Sequence edits in an antibody Fv directed at a DUF4189 protein

The target is a DUF4189 domain-containing protein from Stenotrophomonas maltophilia, with this sequence: MSTGVWQRRWGAIAQDVSPREPGSYRPRGAAVSQKSKRVARSLAVDACRSDGGQKCEVWIAFRDQCVAIADPVGTLAPGATSVVRTAGSEVLARSGATRECREKLGQACEIAYSGCSLP

The site considered here comprises a largely polar helix and neighbouring strands and loops. The binder is an antibody Fv, which begins as: VH: QVQLKQSGAELVRPGASVKLSCKASGYDFEVHALNWLKKRPGQGLEWIARISPIFNSRYYNENFKDKATLTAEKSSSNVYMQLSSLTSEDSAVYFCARNFVSREDGPYFGLDVWGTGTTVTVSS VL: DIVMTQSQKFMSTSGGDRVSITCKTSQNRGNRVAWFQQKPGQSPKLLIYSTSKRHTGVSDRFTGSGSGTEFIFTISYAQSEDLADYFCHQRYGPYITFGAGTKLELK

Co-folded model of the target and the binder:
């Protein structure tokens, strides 16, 4: 009660949810190591808008974890989308996102972003 | 408060390369994408490229894909642009500028904070 | 590329008059056009965004209007500090283009 400790352990990813042509660029934003969920979400949306997003919405919020986004590479199959994964380490988040992206889409994928919100 | 500090003037030979820097301060470096622009006397502004520091994603004007390379150093809040194979047509003032974000109006942005510019002179 | 055309390369003012600058776009941009001012030896300054919205600190003497493919920037009462280059600007995704500019000069 006499003392409190602020932890910067929240993160969020936002993306533009506006309709887009298949294969076109989709703006995104990220924030990590924030004191609260609300701040993380707000900063992620701001970053998405700065990236050119028209209708930015939080895609995922996370705490005490790392996150990675994998993008499909090359000619896109119909319905191809990016994959986001969280894990206890950046290595695991990256490998998990890449694997899920390749399995789900049946094509090459690469990491577009990774970051951590750890205590 | 919010500012973009650019590296100093460069005098270079044709065929050489130059690396310009843009250091951000006073705001969350990762939130705002940074752009590089070219201004030659008597001509309008040309957009060269953009980098998002969070994603290290880069988008180039087709006319500059073989000329410019952007990188970011998050730890120092620096963005760099390397210009290669310089010719007299590369002599210009180069600006960095960040995307403006307005929550009320959505994504309709200008470039709200500009660096002071870096003059590059290519002389034979 | 989305081409932005400012048909007036130069305009003159003797002060106190209304100045209007037109920008045409090669594709419909809705209201997604901005206007910049650049004085000699200075960096550009954002004046108007989303066609008609003034950026913070910008005088109400500066206004913008238009839609679709034609946009107009207006200075109500031109003053000596308004002598500058004026550029229209648009952004589509990450890609940016500018008009060639209109130079406002003293008559």
């Amino acid at each position: 009660m006499s003392t409190g400790v602020w932890q910067r352990r929240w993160g969020a990813i936002a993306q533009d949810v506006s309709p887009r042509e298949p294969g076109s660029y989709r703006p995104r934003g990220a924030a990590v190591s924030q004191k609260s969920k609300r701040v993380a979400r707000s900063l992620a949306v701001d970053a998405c808008r700065s990236d050119g997003g028209q209708k930015c919405e939080v895609w995922i919020a996370f705490r005490d974890q790392c996150v990675a986004i994998a993008d499909p590479v090359g000619t896109l199959a119909p319905g191809a989308t990016s994959v986001v994964r969280t894990a206890g380490s950046e290595v695991l988040a990256r490998s998990g996102a890449t694997r899920e992206c390749r399995e789900k889409l049946g094509q090459a994928c690469e990491i577009a972003y990774s970051g951590c919100s750890l205590p | 408060q919010v500012q973009l500090k650019q590296s100093g003037a460069e005098l270079v030979r044709p065929g050489a390369s130059v690396k310009l820097s843009c250091k951000a301060s006073g705001y969350d470096f990762e939130v705002h994408a940074l752009n590089w622009l070219k201004k030659r006397p008597g001509q309008g502004l040309e957009w060269i490229a953009r980098i998002s520091p969070i994603f290290n994603s880069r988008y180039y004007n087709e006319n500059f894909k073989d000329k410019a390379t952007l990188t970011a150093e998050k730890s120092s809040s620096n963005v760099y642009m390397q210009l290669s194979s310089l010719t007299s047509e590369d002599s210009a003032v180069y600006f960095c500028a960040r995307n403006f974000v307005s929550r009320e109006d959505g994504p309709y942005f200008g470039l709200d904070v500009w660096g002071t510019g870096t003059t590059v002179t290519v002389s034979s | 590329d989305i081409v932005m055309t400012q048909s007036q390369k130069f305009m003159s003012t003797s002060g106190g008059d209304r100045v209007s600058i037109t920008c045409k776009t090669s594709q419909n941009r809705g209201n997604r056009v901005a206007w910049f001012q650049q004085k000699p030896g200075q960096s550009p300054k954002l004046l108007i965004y989303s066609t008609s919205k003034r950026h913070t600190g910008v005088s109400d003497r500066f206004t913008g209007s238009g839609s679709g493919t034609e946009f107009i920037f207006t200075i109500s009462y031109a003053q000596s500090e308004d002598l500058a280059d004026y550029f229209c600007h648009q952004r589509y995704g990450p890609y940016i283009t500018f008009g060639a500019g209109t130079k406002l000069e003293l008559k």

Numbering is sequential along each chain. On the target, the helix presents S42, L43, D46, A47, R49, S50 and D51; the strands supply R28, G29, A30, I69, A112 and Y113; and the loops add Y25, G52, G53 and Q54. All structures and binding outcomes here are computed, and none is measured. Each candidate is made from, and compared with, the best design so far. Initially this is the starting Fv, which cannot be placed reliably on the target.

1. The first candidate makes three VH edits: D to R at position 28 in CDR-H1, with N to Q at position 99 and E to I at position 104 in CDR-H3. Predicted binding is reduced. Neither design has a dependable placement, so contacts cannot explain the difference.

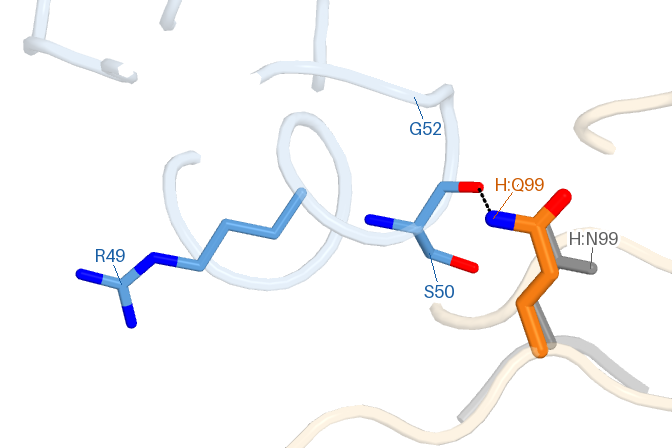
VH N to Q at position 99, with the old side chain gray, the new one orange and target R49, S50 and G52 blue. Here and below, any dashes link polar atoms that lie close in one sampled model; the description keeps to bonds found in a majority of the models.

2. With VH A to T at position 33, V to R at position 101 and F to T at position 109, predicted affinity decreases. The edits make CDR-H1 and CDR-H3 more polar, but the interface is too uncertain to interpret.

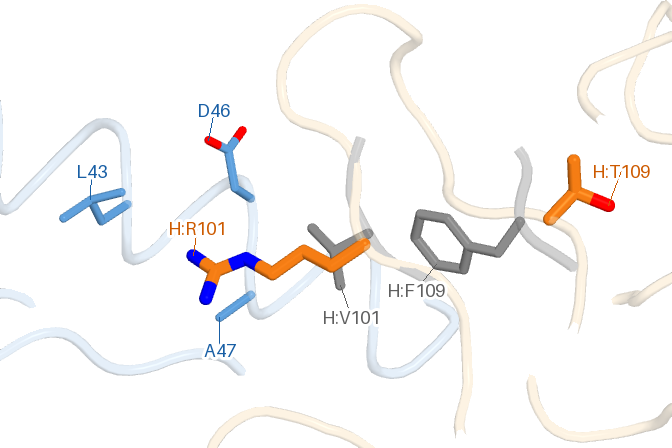
VH V to R at position 101 and F to T at position 109, superposed near target L43, D46 and A47.

3. This candidate edits CDR-H3 alone: VH V to Y at position 101, R to H at position 103 and P to H at position 107. Computed binding goes down. The three new aromatic rings have no reliably modelled partners.

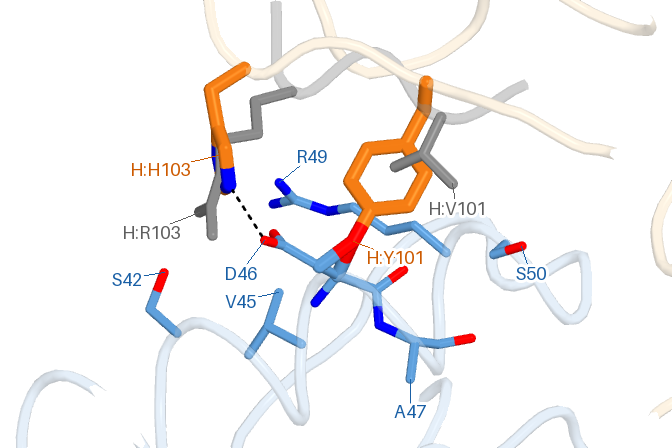
VH V to Y at position 101 and R to H at position 103, with target S42, D46, R49 and S50.

4. Combining VH Y to W at position 59 in CDR-H2 with V to A at position 101 and R to H at position 103 is predicted to be deleterious. The orientation remains unresolved, and no single edit can be blamed.

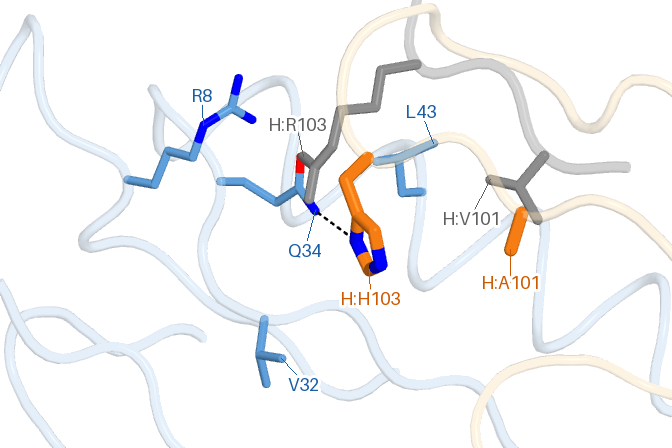
VH V to A at position 101 and R to H at position 103, superposed near target R8, V32, Q34 and L43.

5. Made alone, VH N to Q at position 99 reduces predicted binding. Glutamine extends the same amide by one methylene, but no trustworthy contacts show why this matters. The starting Fv remains the best design so far.

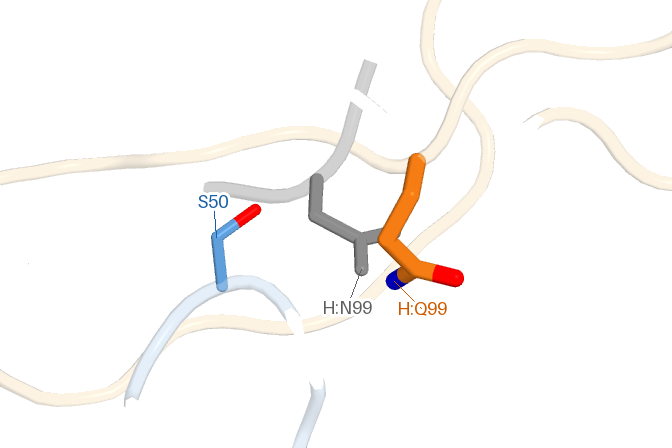
VH N to Q at position 99, beside target S50.

6. The next candidate combines VH I to V at position 54, N to V at position 99 and F to Y at position 109. Predicted binding is improved, and the Fv now takes a defined position. VH V54 in CDR-H2 rests against target Y113, VH V99 meets target S50, and VH Y109 only grazes target R49. The compact valines may allow a closer approach, although their effects are not separated here. All three edits are carried forward.

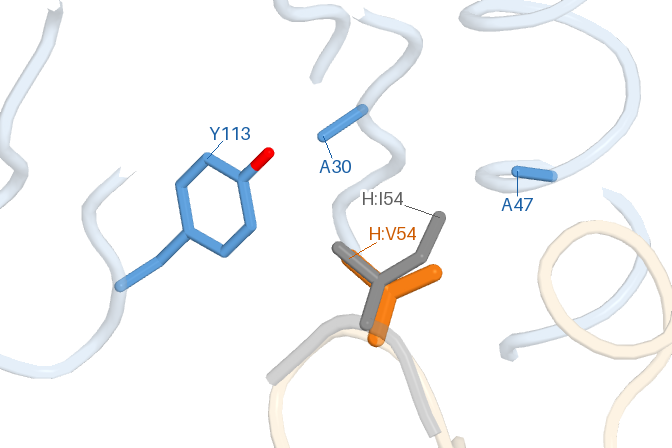
VH I to V at position 54, with target A30, A47 and Y113.

7. With VH F to M at position 55 in CDR-H2, predicted affinity increases. Phenylalanine lies against target R28, G29, A30, I69 and Y113, whereas methionine retains only R28 and Y113. A flexible chain may fit these strands more comfortably than a rigid ring, despite touching less of them. The edit is kept.

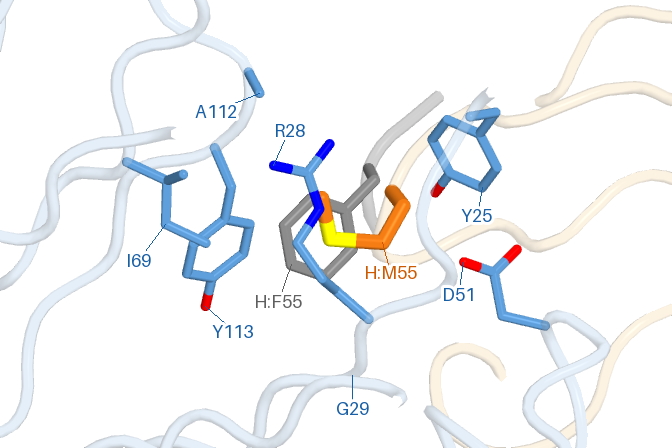
VH F to M at position 55, with target R28, G29, I69 and Y113.

8. VH D to G at position 28, E to V at position 30 and S to F at position 57 are together predicted to be severely damaging. Beforehand, VH D28 brushes target Q34 and L43, VH E30 brushes target A47, and VH S57 lies on target Y25 while hydrogen-bonding to target D51. Afterwards, the placement is uncertain. Phenylalanine cannot form the serine's bond, which may contribute.

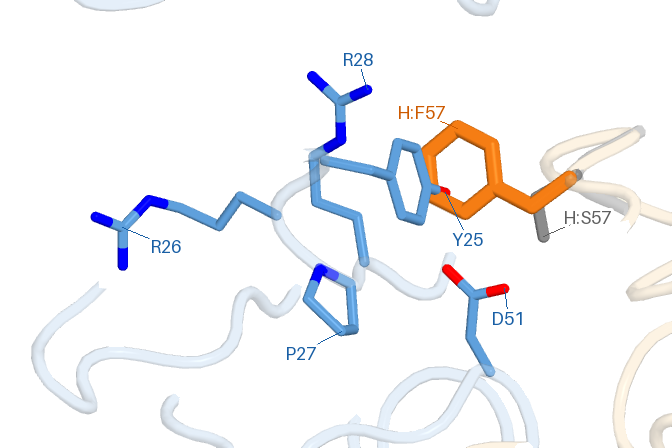
VH S to F at position 57, overlaid on the earlier complex near target Y25, R28 and D51.

9. This candidate carries VH A to Y at position 33, V to Y at position 54 and V to E at position 99. Computed binding goes down sharply, and no reliable orientation remains. Previously, VH A33 and V99 both sit against target S50, the former also bonding through its backbone, while VH V54 meets target A30 and Y113. These close contacts probably leave little room for large rings and a carboxylate.

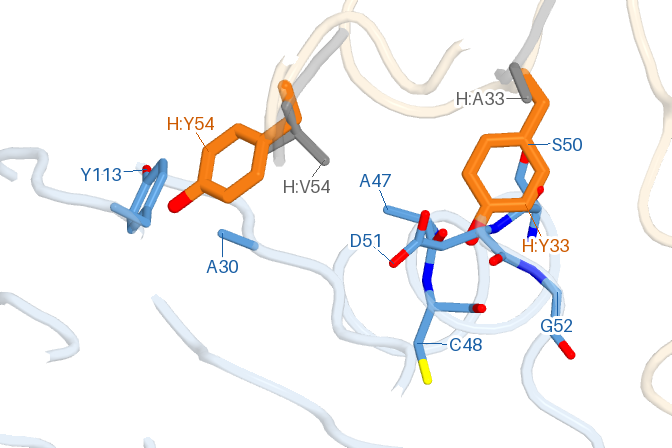
VH A to Y at position 33 and V to Y at position 54, overlaid near target A30, S50, D51 and Y113.

10. Reverting VH V to I at position 54 lowers predicted affinity. Both side chains contact target A30 and Y113, but elsewhere VH V31 leaves target L43 and VH S102 loses its backbone hydrogen bond to target R49, while VH M55 gains target G29. The extra carbon may shift the Fv enough to loosen its hold on the helix. Valine stays.

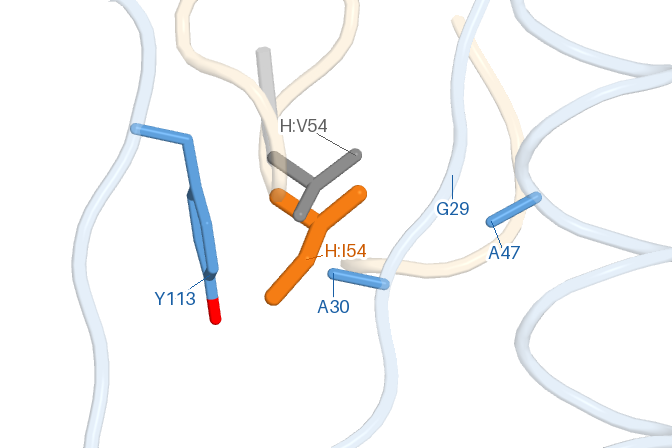
VH V to I at position 54, with target G29, A30, A47 and Y113.

11. Pairing VH A to N at position 33 with P to G at position 107 is predicted to be beneficial. Asparagine keeps alanine's contacts with target S50 and adds hydrogen bonds to that residue's backbone and to target D51. VH G107 skims target G53, where proline has no consistent partner. VH R50 and S52 lose contacts with target D51, while VH R50, VH M55 and VL R32 gain target Y25, G29 and Q54, respectively. The amide plausibly suits this polar helix end, though glycine may also contribute. Both edits are retained.

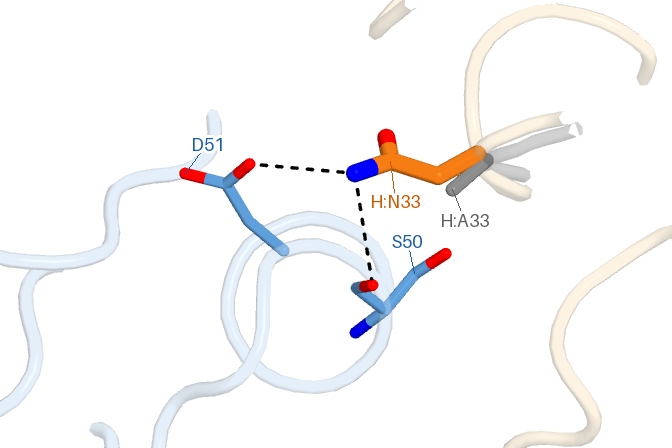
VH A to N at position 33, with target S50 and D51.

12. With VH V to M at position 31 and R to K at position 103, predicted binding is greatly reduced. Methionine exchanges valine's contact with target D46 for L43 and A47. Lysine preserves the salt bridge to target D46 but loses arginine's hydrogen bond to target S42, and VH N33 loses its bond to the target S50 backbone. Arginine's broad guanidinium may span the helix turn better, although either edit could be responsible.

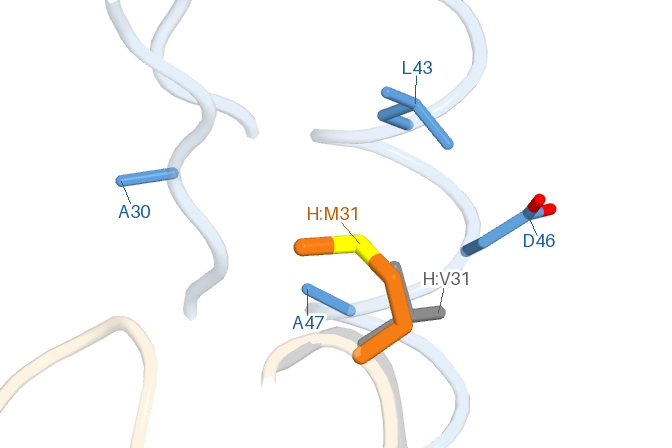
VH V to M at position 31, with target L43, D46 and A47.

13. In CDR-L3, VL R to H at position 91 is predicted to be neutral. A hydrogen bond to the target S50 backbone gives way to packing against target G52, apparently an even exchange. The best design so far keeps arginine.

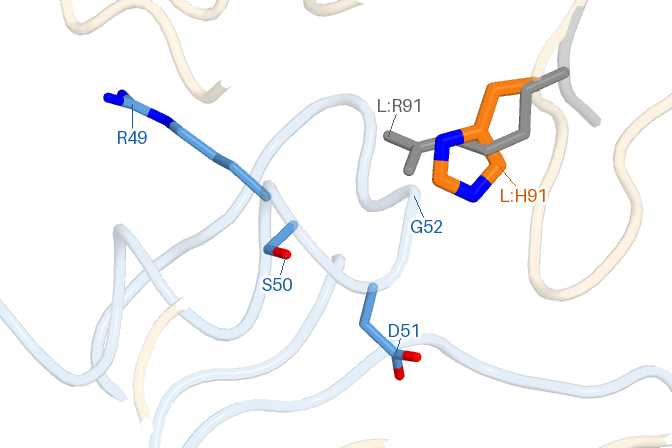
VL R to H at position 91, with target S50, D51 and G52.

14. This candidate joins VH E to L at position 30 and S to K at position 57 with VL Y to L at position 95. Computed binding goes up. None of the replaced residues has a persistent contact at this stage. VH K57 now lies against target Y25, VH L30 lightly meets target A47, and VL L95 remains unengaged. VH M55 regains target R28 and VH Y59 hydrogen-bonds to target D51, while VL R32 leaves target Q54. Lysine's long cationic chain suits an aromatic partner, but its share is not isolated here. All three edits go forward.

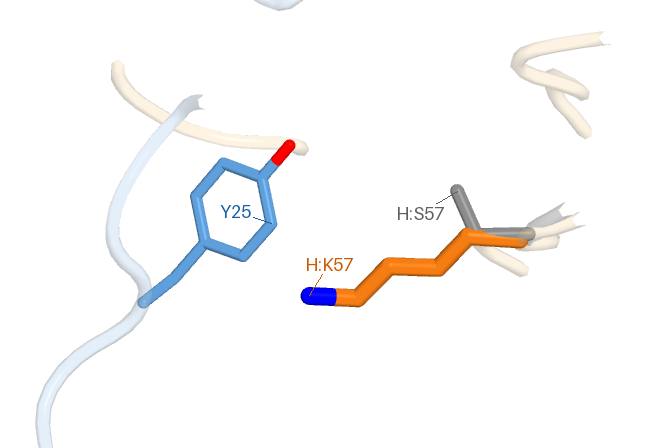
VH S to K at position 57, beside target Y25.

15. VH D to N at position 28, with VL T to A at position 51 and R to Q at position 91, leaves predicted binding essentially unchanged. VH position 28 still grazes target L43, and VL position 51 has no stable partner either way. Glutamine loses the bond to the target S50 backbone and merely brushes D51 and G52. New packing of VH Y109 on target R49 and VL R32 on target Q54 may compensate. The edits are not adopted.

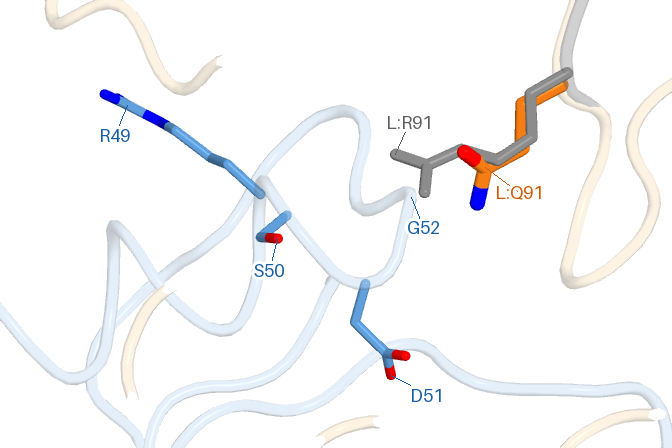
VL R to Q at position 91, with target S50, D51 and G52.

16. On its own, VH K to M at position 57 is predicted to be strongly deleterious. The side chain leaves target Y25 for A112, while VL R32 regains target Q54. Because methionine is similar in length, the loss suggests that lysine's charge matters, perhaps through attraction to the tyrosine ring.

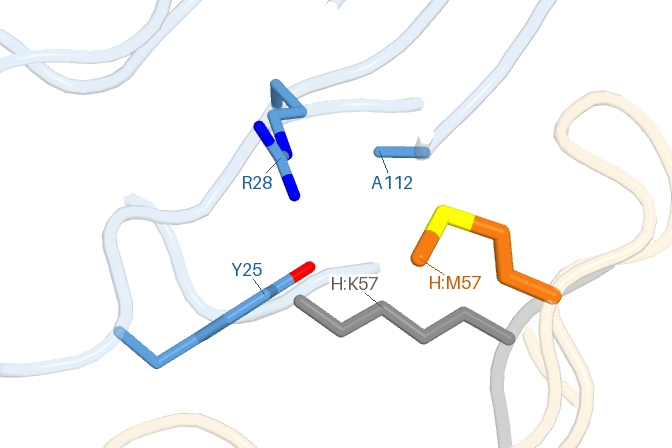
VH K to M at position 57, with target Y25, R28 and A112.

17. Within CDR-H2, this candidate makes VH R to N at position 50, V to L at position 54 and K to E at position 57. Predicted affinity decreases steeply, and the placement becomes unreliable. The original residues supply a salt bridge to target D51 and packing on target A30 and Y25, respectively. Replacing positive charge with negative near target D51 may be unfavourable, as may the larger leucine.

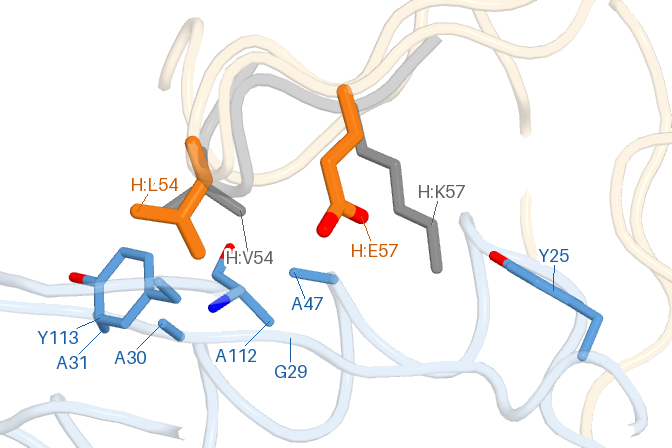
VH V to L at position 54 and K to E at position 57, overlaid near target Y25, A30 and Y113.

The best design overall is candidate 14, which has a confidently modelled interface and greatly improved predicted binding relative to the start: VH: QVQLKQSGAELVRPGASVKLSCKASGYDFLVHNLNWLKKRPGQGLEWIARISPVMNKRYYNENFKDKATLTAEKSSSNVYMQLSSLTSEDSAVYFCARVFVSREDGGYYGLDVWGTGTTVTVSS VL: DIVMTQSQKFMSTSGGDRVSITCKTSQNRGNRVAWFQQKPGQSPKLLIYSTSKRHTGVSDRFTGSGSGTEFIFTISYAQSEDLADYFCHQRYGPLITFGAGTKLELK

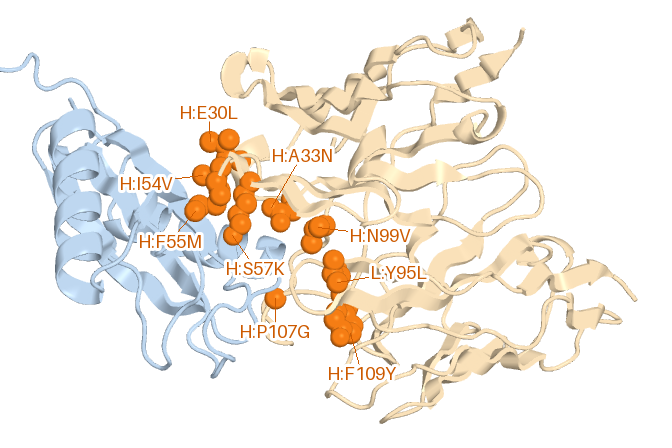
The final complex, with the target pale blue, the binder pale orange and side chains that differ from the start as orange spheres.

Along the target helix, the predictions favour compact side chains interspersed with polar partners. VH V31, V99 and V101 cover target L43, D46 and S50, and VH N33 hydrogen-bonds to target S50. Arginines meet the acids: VH R50 pairs with target D51, and VH R103 with target D46 while also reaching S42. Candidates that replace either arginine fare worse, although always alongside other edits.

Over the strands and adjacent loop, the predictions favour small valine at VH position 54 against target A30, flexible methionine at VH position 55 against target R28, G29 and Y113, and lysine at VH position 57 on target Y25. VH Y59 and VL P94 also contact that tyrosine. VL position 91 is more permissive, tolerating histidine or glutamine. The edits most clearly to avoid are those that enlarge VH V54 or replace VH K57 with a hydrophobic residue. Combined edits argue, less directly, against a bulky ring at VH position 33 and acids at VH positions 57 and 99.